User: How does a nanobody grip a surface where nonpolar side chains lie among charged ones and exposed backbone? The target is a bacterial adenine phosphoribosyltransferase.

Target sequence: MDLKKNIGIFADFPKAGISFKDINSLILNPKAFRYAIDEMAKVAKALDANIVVIPEARGYIFGTPLAYLIGAGLVPVRKPGKLPGEVTSESYDLEYGSNIVEIQKDAIKPGDRVIIVDDLLATGGTMMAATKLIENLGGEISGIITLIELTELGGRELLKDYFVHSIVTYPY

Starting nanobody: QVQLQESGGGLVQAGGSLRLSCAASGNTSSVYLYGWYRQAPGKEREFVAGITNGGTIYADSVKGRFTISRDNAKNTVYLQMNSLKPEDTAVYYCAAFPRGPSGTYWGQGTQVTVSS

Predicted starting complex, target first:
């Protein structure tokens, strides 16, 4: 199946210079959505993870069914103030300013085998922050799986020390 | 530290076959994934195939033509490449991904050239 036929491309959205990849048509189409999940699940099963970490919000779309299919626990990474209890946080830089993400301190145990799942790998900042959160709690990252990769944005190079797998790629 | 040495590259005609080998040495017990990657001139390095204790992973472009396997007694990973095409021409690299924060190890690569 050619998943790119189910991904909308919107020039200059939400800002000038951005080629937005819209997954809404993919997830609405039950055959395309099932195919995407099944392809990601083949990779996830090979990686032998017991925890799936998902950055909010679109990581939930793909990581939730993957965790179900492989029999893993599911752990969100969220913006500050969204998770109750004790949290730990990491920052990553943006062109103007920075973003912070959090994970609950008790979500990952030393020796947990973790995959991180998201819809898109672009610059890799969110993903790198997630790797640091997991490793600081003693988790061992078995891989990073995304639906889409924007290959010219450098996220794969930032994450060169991890196994990174993407189902479809665009230059930008 | 993990050292990787690829071998088995060469010149082959389209439709032909080659078997690449990757001999791993050093502290290999922490490695959870061995992979084959390739880089054609002027292109980015791309994933070809991977093997873990849980199974195998293939790029779409090589499914049904390439098979990754391992011999644990020899600490060696293989890539059987069948039905080779000119677009398979590249330097092929072996990679090892250890558990924990130690980073990824790479071999020096072996050239595969597929003539039409």
């Amino acid at each position: 199946m050619d998943l790119k036929k189910n991904i909308g491309i919107f020039a200059d959205f939400p800002k000038a210079g951005i080629s937005f990849k819209d997954i809404n048509s993919l997830i609405l189409n039950p055959k395309a959505f099932r195919y995407a999940i099944d392809e990601m699940a083949k990779v996830a099963k090979a990686l032998d993870a017991n925890i799936v970490v998902i950055p909010e919000a679109r990581g939930y779309i793909f990581g939730t069914p993957l965790a179900y299919l492989i029999g893993a626990g599911l752990v969100p990474v969220r913006k500050p103030g969204k998770l109750p209890g004790e949290v730990t946080s990491e920052s990553y830089d943006l062109e103007y300013g920075s973003n912070i993400v959090e994970i609950q301190k008790d979500a990952i145990k030393p020796g947990d085998r973790v995959i991180i799942v998201d819809d898109l790998l672009a610059t890799g900042g969110t993903m790198m922050a997630a790797t640091k959160l997991i490793e600081n709690l003693g988790g061992e990252i078995s891989g990073i799986i995304t639906l889409i990769e924007l290959t010219e944005l450098g996220g794969r190079e930032l994450l060169k020390d991890y196994f990174v797998h993407s189902i479809v790629t665009y230059p930008y | 530290q993990v050292q990787l040495q690829e071998s088995g590259g060469g010149l082959v005609q389209a439709g032909g076959s080659l078997r690449l080998s990757c001999a791993a040495s050093g502290n290999t017990s922490s490695v959870y994934l061995y992979g084959w990657y390739r880089q054609a001139p002027g292109k980015e390095r791309e994933f070809v195939a991977g093997i873990t204790n849980g199974g195998t992973i293939y790029a779409d472009s090589v499914k049904g033509r390439f098979t990754i396997s391992r011999d644990n007694a020899k600490n060696t990973v293989y890539l059987q490449m069948n039905s080779l095409k000119p677009e398979d021409t590249a330097v092929y690299y072996c990679a090892a991904f250890p558990r924990g924060p130690s980073g990824t190890y790479w071999g020096q690569g072996t050239q595969v050239t597929v003539s039409s």

Model: It has to cover nonpolar patches while giving buried polar groups partners in place of water. All structures and binding outcomes here are computed from modeled complexes, not measured. Numbering is sequential along each chain, not by an antibody scheme. Each round mutates the template, the best design so far.

User: Does G103→A + T104→A in CDR3 make a better or worse binder?

Model: A better one, by prediction, and it becomes the template. T104's hydrogen bonds to the backbone of target K160 and D161 give way to A104 packing on D161 and bonding through its own backbone. Binder F97 also reaches D161, while position 103 still only grazes it. Smaller alanine may let the loop settle closer.

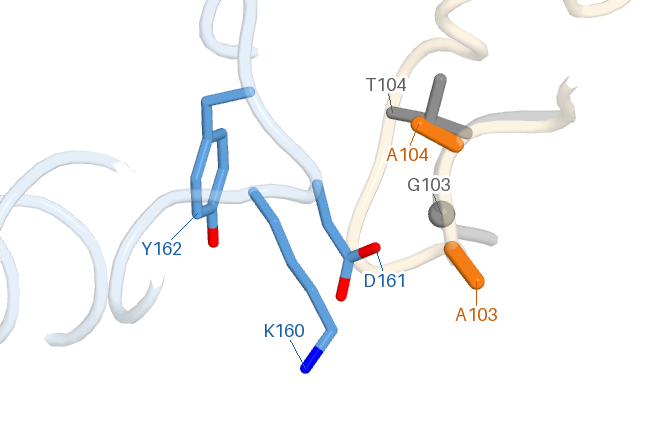
T104→A + G103→A near target K160, D161 and Y162, with old side chains gray, new ones orange and target residues blue. In every panel, a dashed line is a polar contact in that particular model; the text goes by what most predictions agree on, which may be fewer bonds.

User: Suppose Y32→L + L33→F + T52→I + G54→N were present. Would binding suffer?

Model: Yes, severely in the prediction. The template's CDR1 rests Y32 on target S142 and L33 on F163, while CDR2's T52 hydrogen-bonds to the target's A46 backbone. The variant has no reliable modeled placement, so contacts cannot identify the cause.

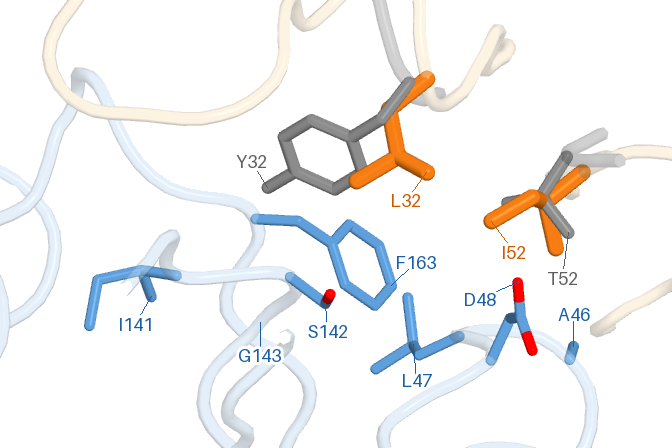
Y32→L + T52→I near target A46, L47, S142 and F163.

User: Does binding get worse or better with L33→F + G55→E + T56→S + G100→A?

Model: Much worse, most likely. F33 still meets target F163, E55 meets A46, S56 has no steady partner, and A100 engages I141 and Y162. But binder T52 loses its hydrogen bond and I57 leaves target F163, suggesting that CDR2 is displaced.

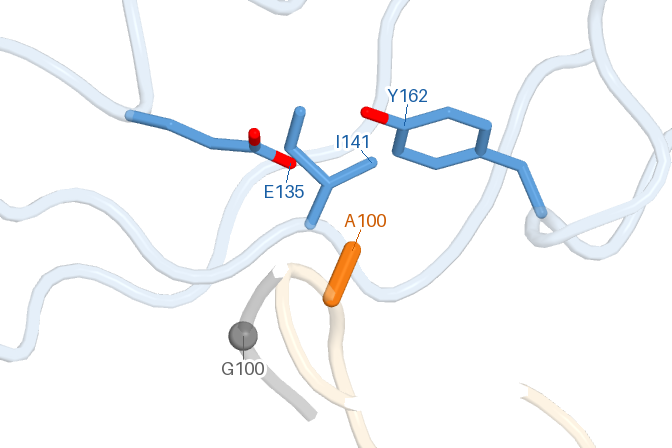
G100→A near target E135, I141 and Y162.

User: Is L33→F + G55→S a better or worse binder?

Model: Far worse, as modeled. F33 adds contact with target L47 and S55 lies against A46, while the framework's K63 loses its salt bridge to target E39. The larger ring may crowd the site, or CDR2 may need glycine's flexibility at 55.

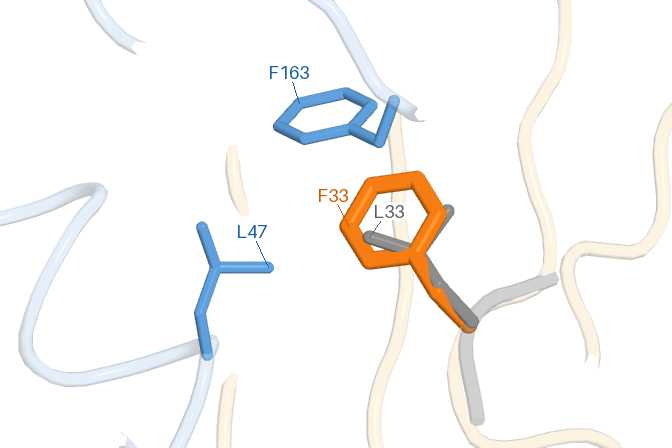
L33→F near target L47 and F163.

User: Would Y32→E + S102→V make a poorer binder?

Model: Yes, a poorer one is predicted. E32 forms a salt bridge with target R113 but gives up tyrosine's packing and hydrogen bond at S142. V102, like serine, hardly reaches target D161. An exposed charge pair may not repay the lost contact.

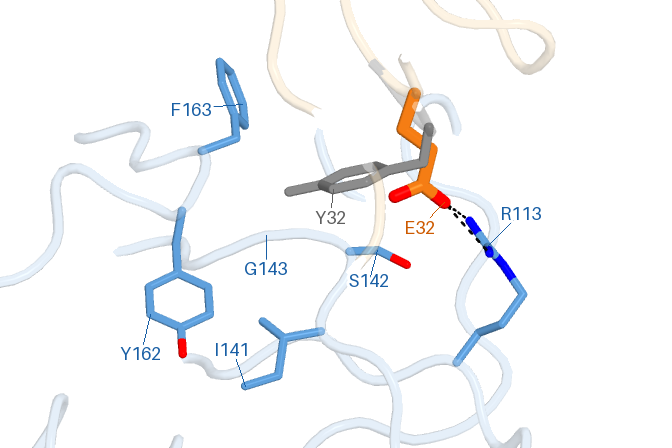
Y32→E near target R113, S142 and F163.

User: Which way does binding go with F97→Y + S102→G in CDR3?

Model: Toward better, by prediction, and both join the template. Y97 keeps the aromatic contact with target D161, Y162 and F163. G102 still only brushes D161, but neighboring P101 now reaches target E135. Glycine may ease the loop's turn, though neither mutation is isolated.

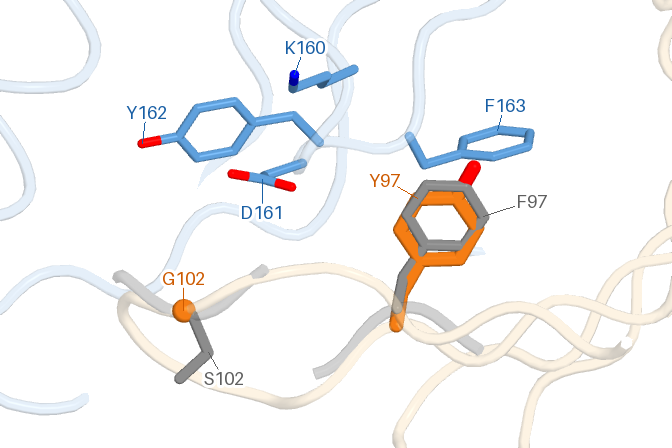
F97→Y + S102→G near target D161, Y162 and F163.

User: Does T52→I + T56→I in CDR2 help or hurt?

Model: It is predicted to hurt greatly. I52 touches target A46 and L47 but lacks the hydroxyl that bonds to A46's backbone. I56 makes no lasting contact. That lost bond is the likeliest cause, consistent with the earlier T52→I variant.

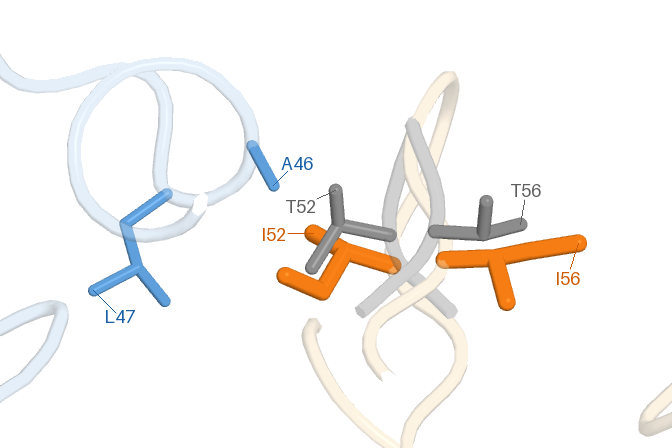
T52→I + T56→I near target A46 and L47.

User: Suppose the binder carries Y32→F + G54→V + P98→I + G100→F. Is it poorer?

Model: No, it is predicted to be better, and becomes the template. F32 stays on target S142 without the hydrogen bond. V54 covers target A46 and D48, and F100 spreads across E135, G138 and E140, where glycines offered little. I98, like proline, has no steady contact. Binder R99 gains bonds to the target's L47 and I141 backbone, and G102 to E135, although A104 loses its bond. The added coverage plausibly outweighs that loss.

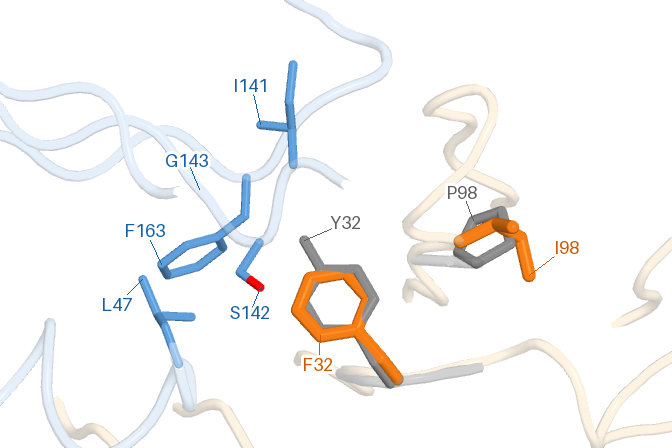
Y32→F + P98→I near target L47, S142 and F163.

User: Is binding worse or better with T28→I + S30→R + F32→Y + V54→R?

Model: Most likely neither, so the template stays. CDR1 positions 28 and 30 remain off the interface. Y32 regains its bond to target S142 and R54 forms a salt bridge with D48, but binder R99 loses both bonds to the target's backbone, perhaps canceling the gains.

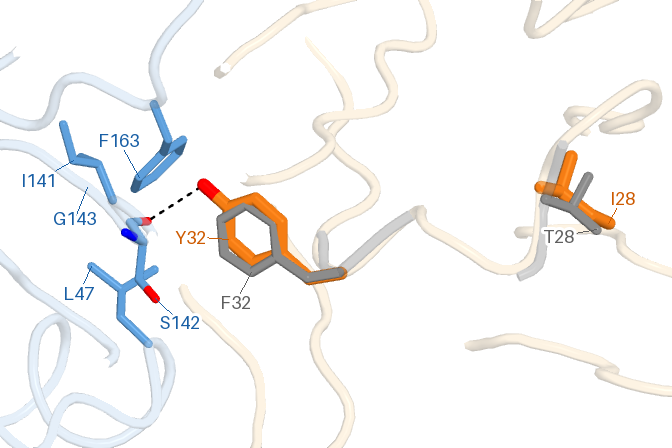
F32→Y + T28→I near target L47, S142 and F163.

User: Does F32→N + A104→S give a better or worse binder?

Model: A comparable one, by prediction, and it is not kept. N32 trades ring packing for a hydrogen bond to target S142's backbone, while S104 adds bonds to K160 and D161. Such bonds replace ones to water, which may explain the even result.

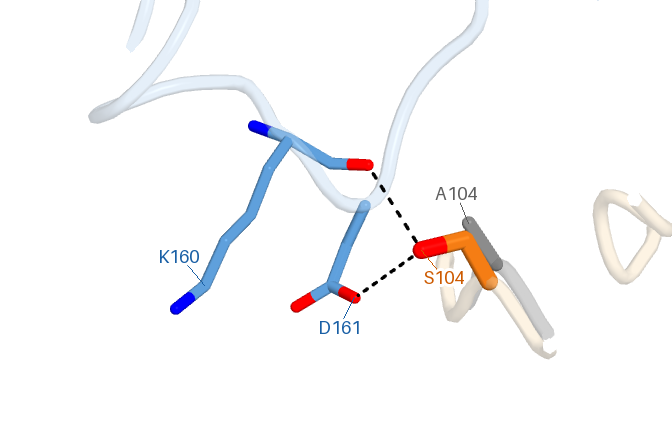
A104→S near target K160 and D161.

User: Would L33→Q + G102→L weaken binding?

Model: Yes, sharply in the model. Q33 still touches target F163, but puts a polar amide against a nonpolar ring. L102 meets target Y162 and gives up glycine's backbone bond to E135. Either could be costly.

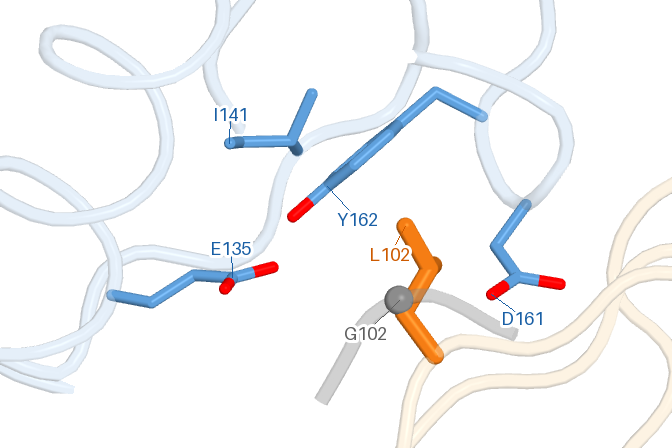
G102→L near target E135, D161 and Y162.

User: Does binding fall or rise with A103→K + A104→V?

Model: Probably neither, and the template stands. Position 103 keeps its backbone-to-backbone bond with target D161, which needs no particular side chain, and V104 rests on D161 as alanine does.

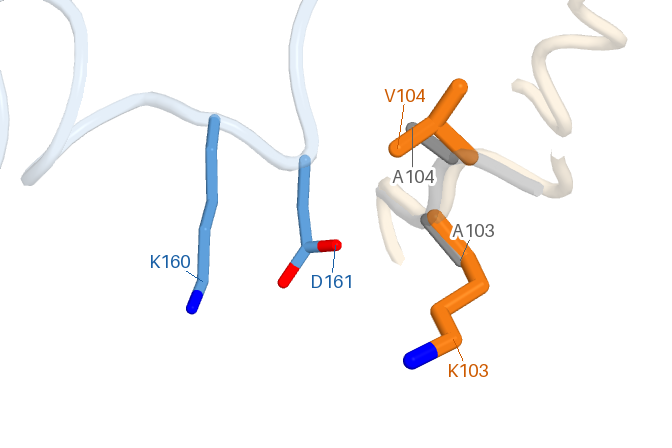
A104→V + A103→K near target K160 and D161.

User: Is T28→I + S30→R + V54→A + A104→V better or worse?

Model: Neither, as predicted, so nothing carries forward. Positions 28 and 30 again find no steady partner. A54 covers target A46 and D48 like valine, suggesting a methyl suffices. V104 only skims target K160 and D161, with little apparent cost.

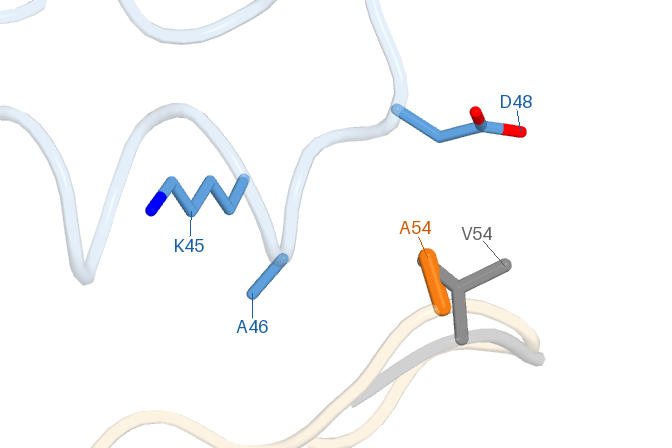
V54→A near target K45, A46 and D48.

User: Suppose F100→I + G102→S were present. Would the binder be poorer?

Model: No, it is expected to match the template, which stays. I100 keeps only target E140 of the ring's partners. S102 hydrogen-bonds to target E135 and touches Y162, and binder R99 forms a salt bridge with E140, possibly compensating.

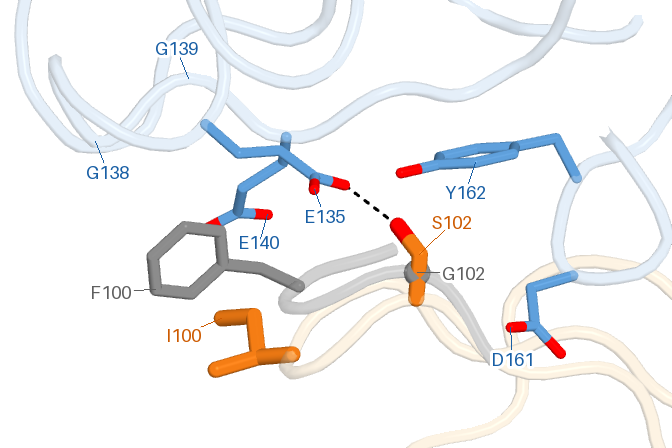
F100→I + G102→S near target E135, G138, E140 and Y162.

User: Does L33→Y + G102→L worsen or improve binding?

Model: It worsens it greatly, most likely. Both the leucine on target F163 and the glycine bonded to E135 give way to bulkier residues. Crowding is plausible, but the model settles on no trustworthy arrangement to show it.

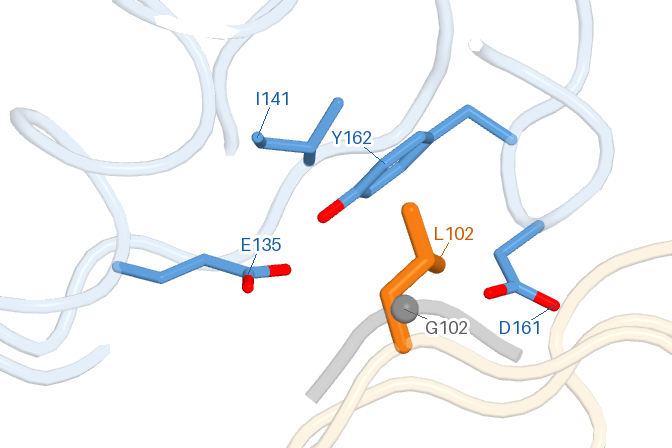
G102→L, laid onto the template's pose, near target E135, D161 and Y162.

User: Does L33→P + F100→I make a better or worse binder?

Model: A worse one, by prediction. P33 still contacts target F163, and I100 again keeps only E140. Since I100 is tolerated alongside S102, suspicion falls on proline, which is shorter than leucine and constrains the backbone.

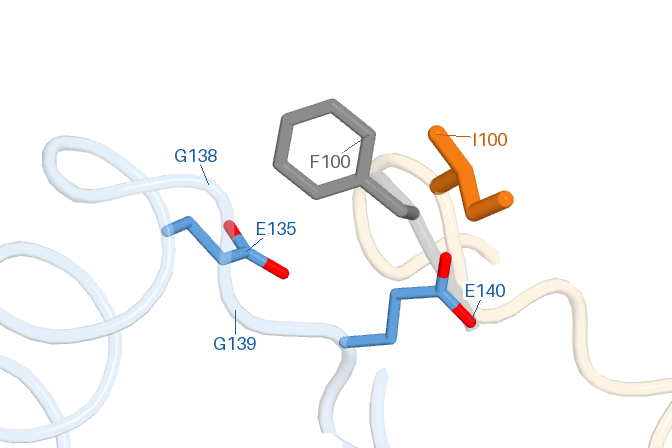
F100→I near target E135, G138 and E140.

User: Would G102→S + A104→V cost any affinity?

Model: No, predicted affinity holds about level, and the template is unchanged. S102 again bonds to target E135 and touches Y162, while V104 loosens from D161. Binder R99 swaps its bonds to the target's backbone for a salt bridge with E140, apparently an even exchange.

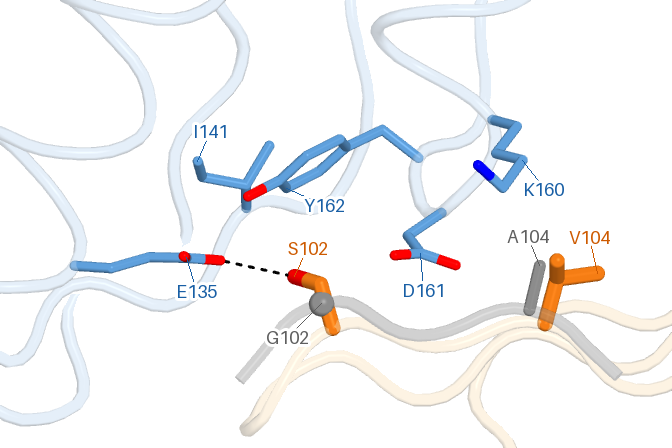
G102→S + A104→V near target E135, D161 and Y162.

User: Is binding worse or better with V54→F + A103→H?

Model: Most likely neither, so neither is kept. F54 covers the same target A46 and D48 as valine. H103 retains the backbone bond to target D161 and adds another hydrogen bond. Both positions seem to have room to spare.

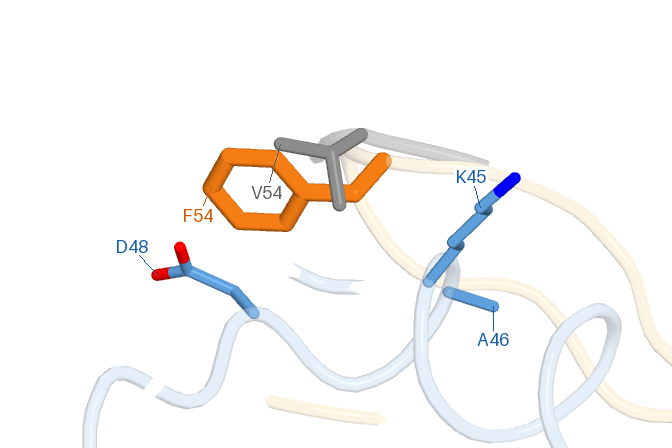
V54→F near target K45, A46 and D48.

User: Which design is best overall, and what does this target want?

Model: The best carries Y32→F + G54→V + F97→Y + P98→I + G100→F + S102→G + G103→A + T104→A. It is predicted to bind far better than the start, with a confidently modeled interface.

Final sequence: QVQLQESGGGLVQAGGSLRLSCAASGNTSSVFLYGWYRQAPGKEREFVAGITNVGTIYADSVKGRFTISRDNAKNTVYLQMNSLKPEDTAVYYCAAYIRFPGAAYWGQGTQVTVSS

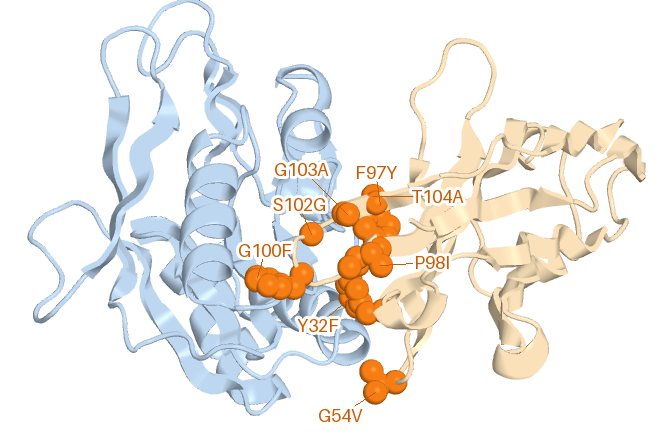
The final complex, with target pale blue, binder pale orange and side chains that differ from the start as orange spheres.

The predictions favor a nonpolar core of binder L33, F47, I57 and Y97 around target F163, with T52's hydroxyl bonded to the target's A46 backbone. CDR3 extends that grip through R99 at target I141 and S142, a hydrophobic residue at 100 over E140, glycine or serine at 102 beside E135, and backbone contact from 103 to D161.

They also favor an aromatic or neutral hydrogen-bonding residue at binder position 32, and allow variety at 28, 30, 54, 103 and 104. They argue against replacing L33, T52 or G55, against glutamate at 32, and against bulky nonpolar residues at 102, though each of these comes with other mutations. Extra salt bridges bring no clear predicted gain, so preserving the core's fit comes first.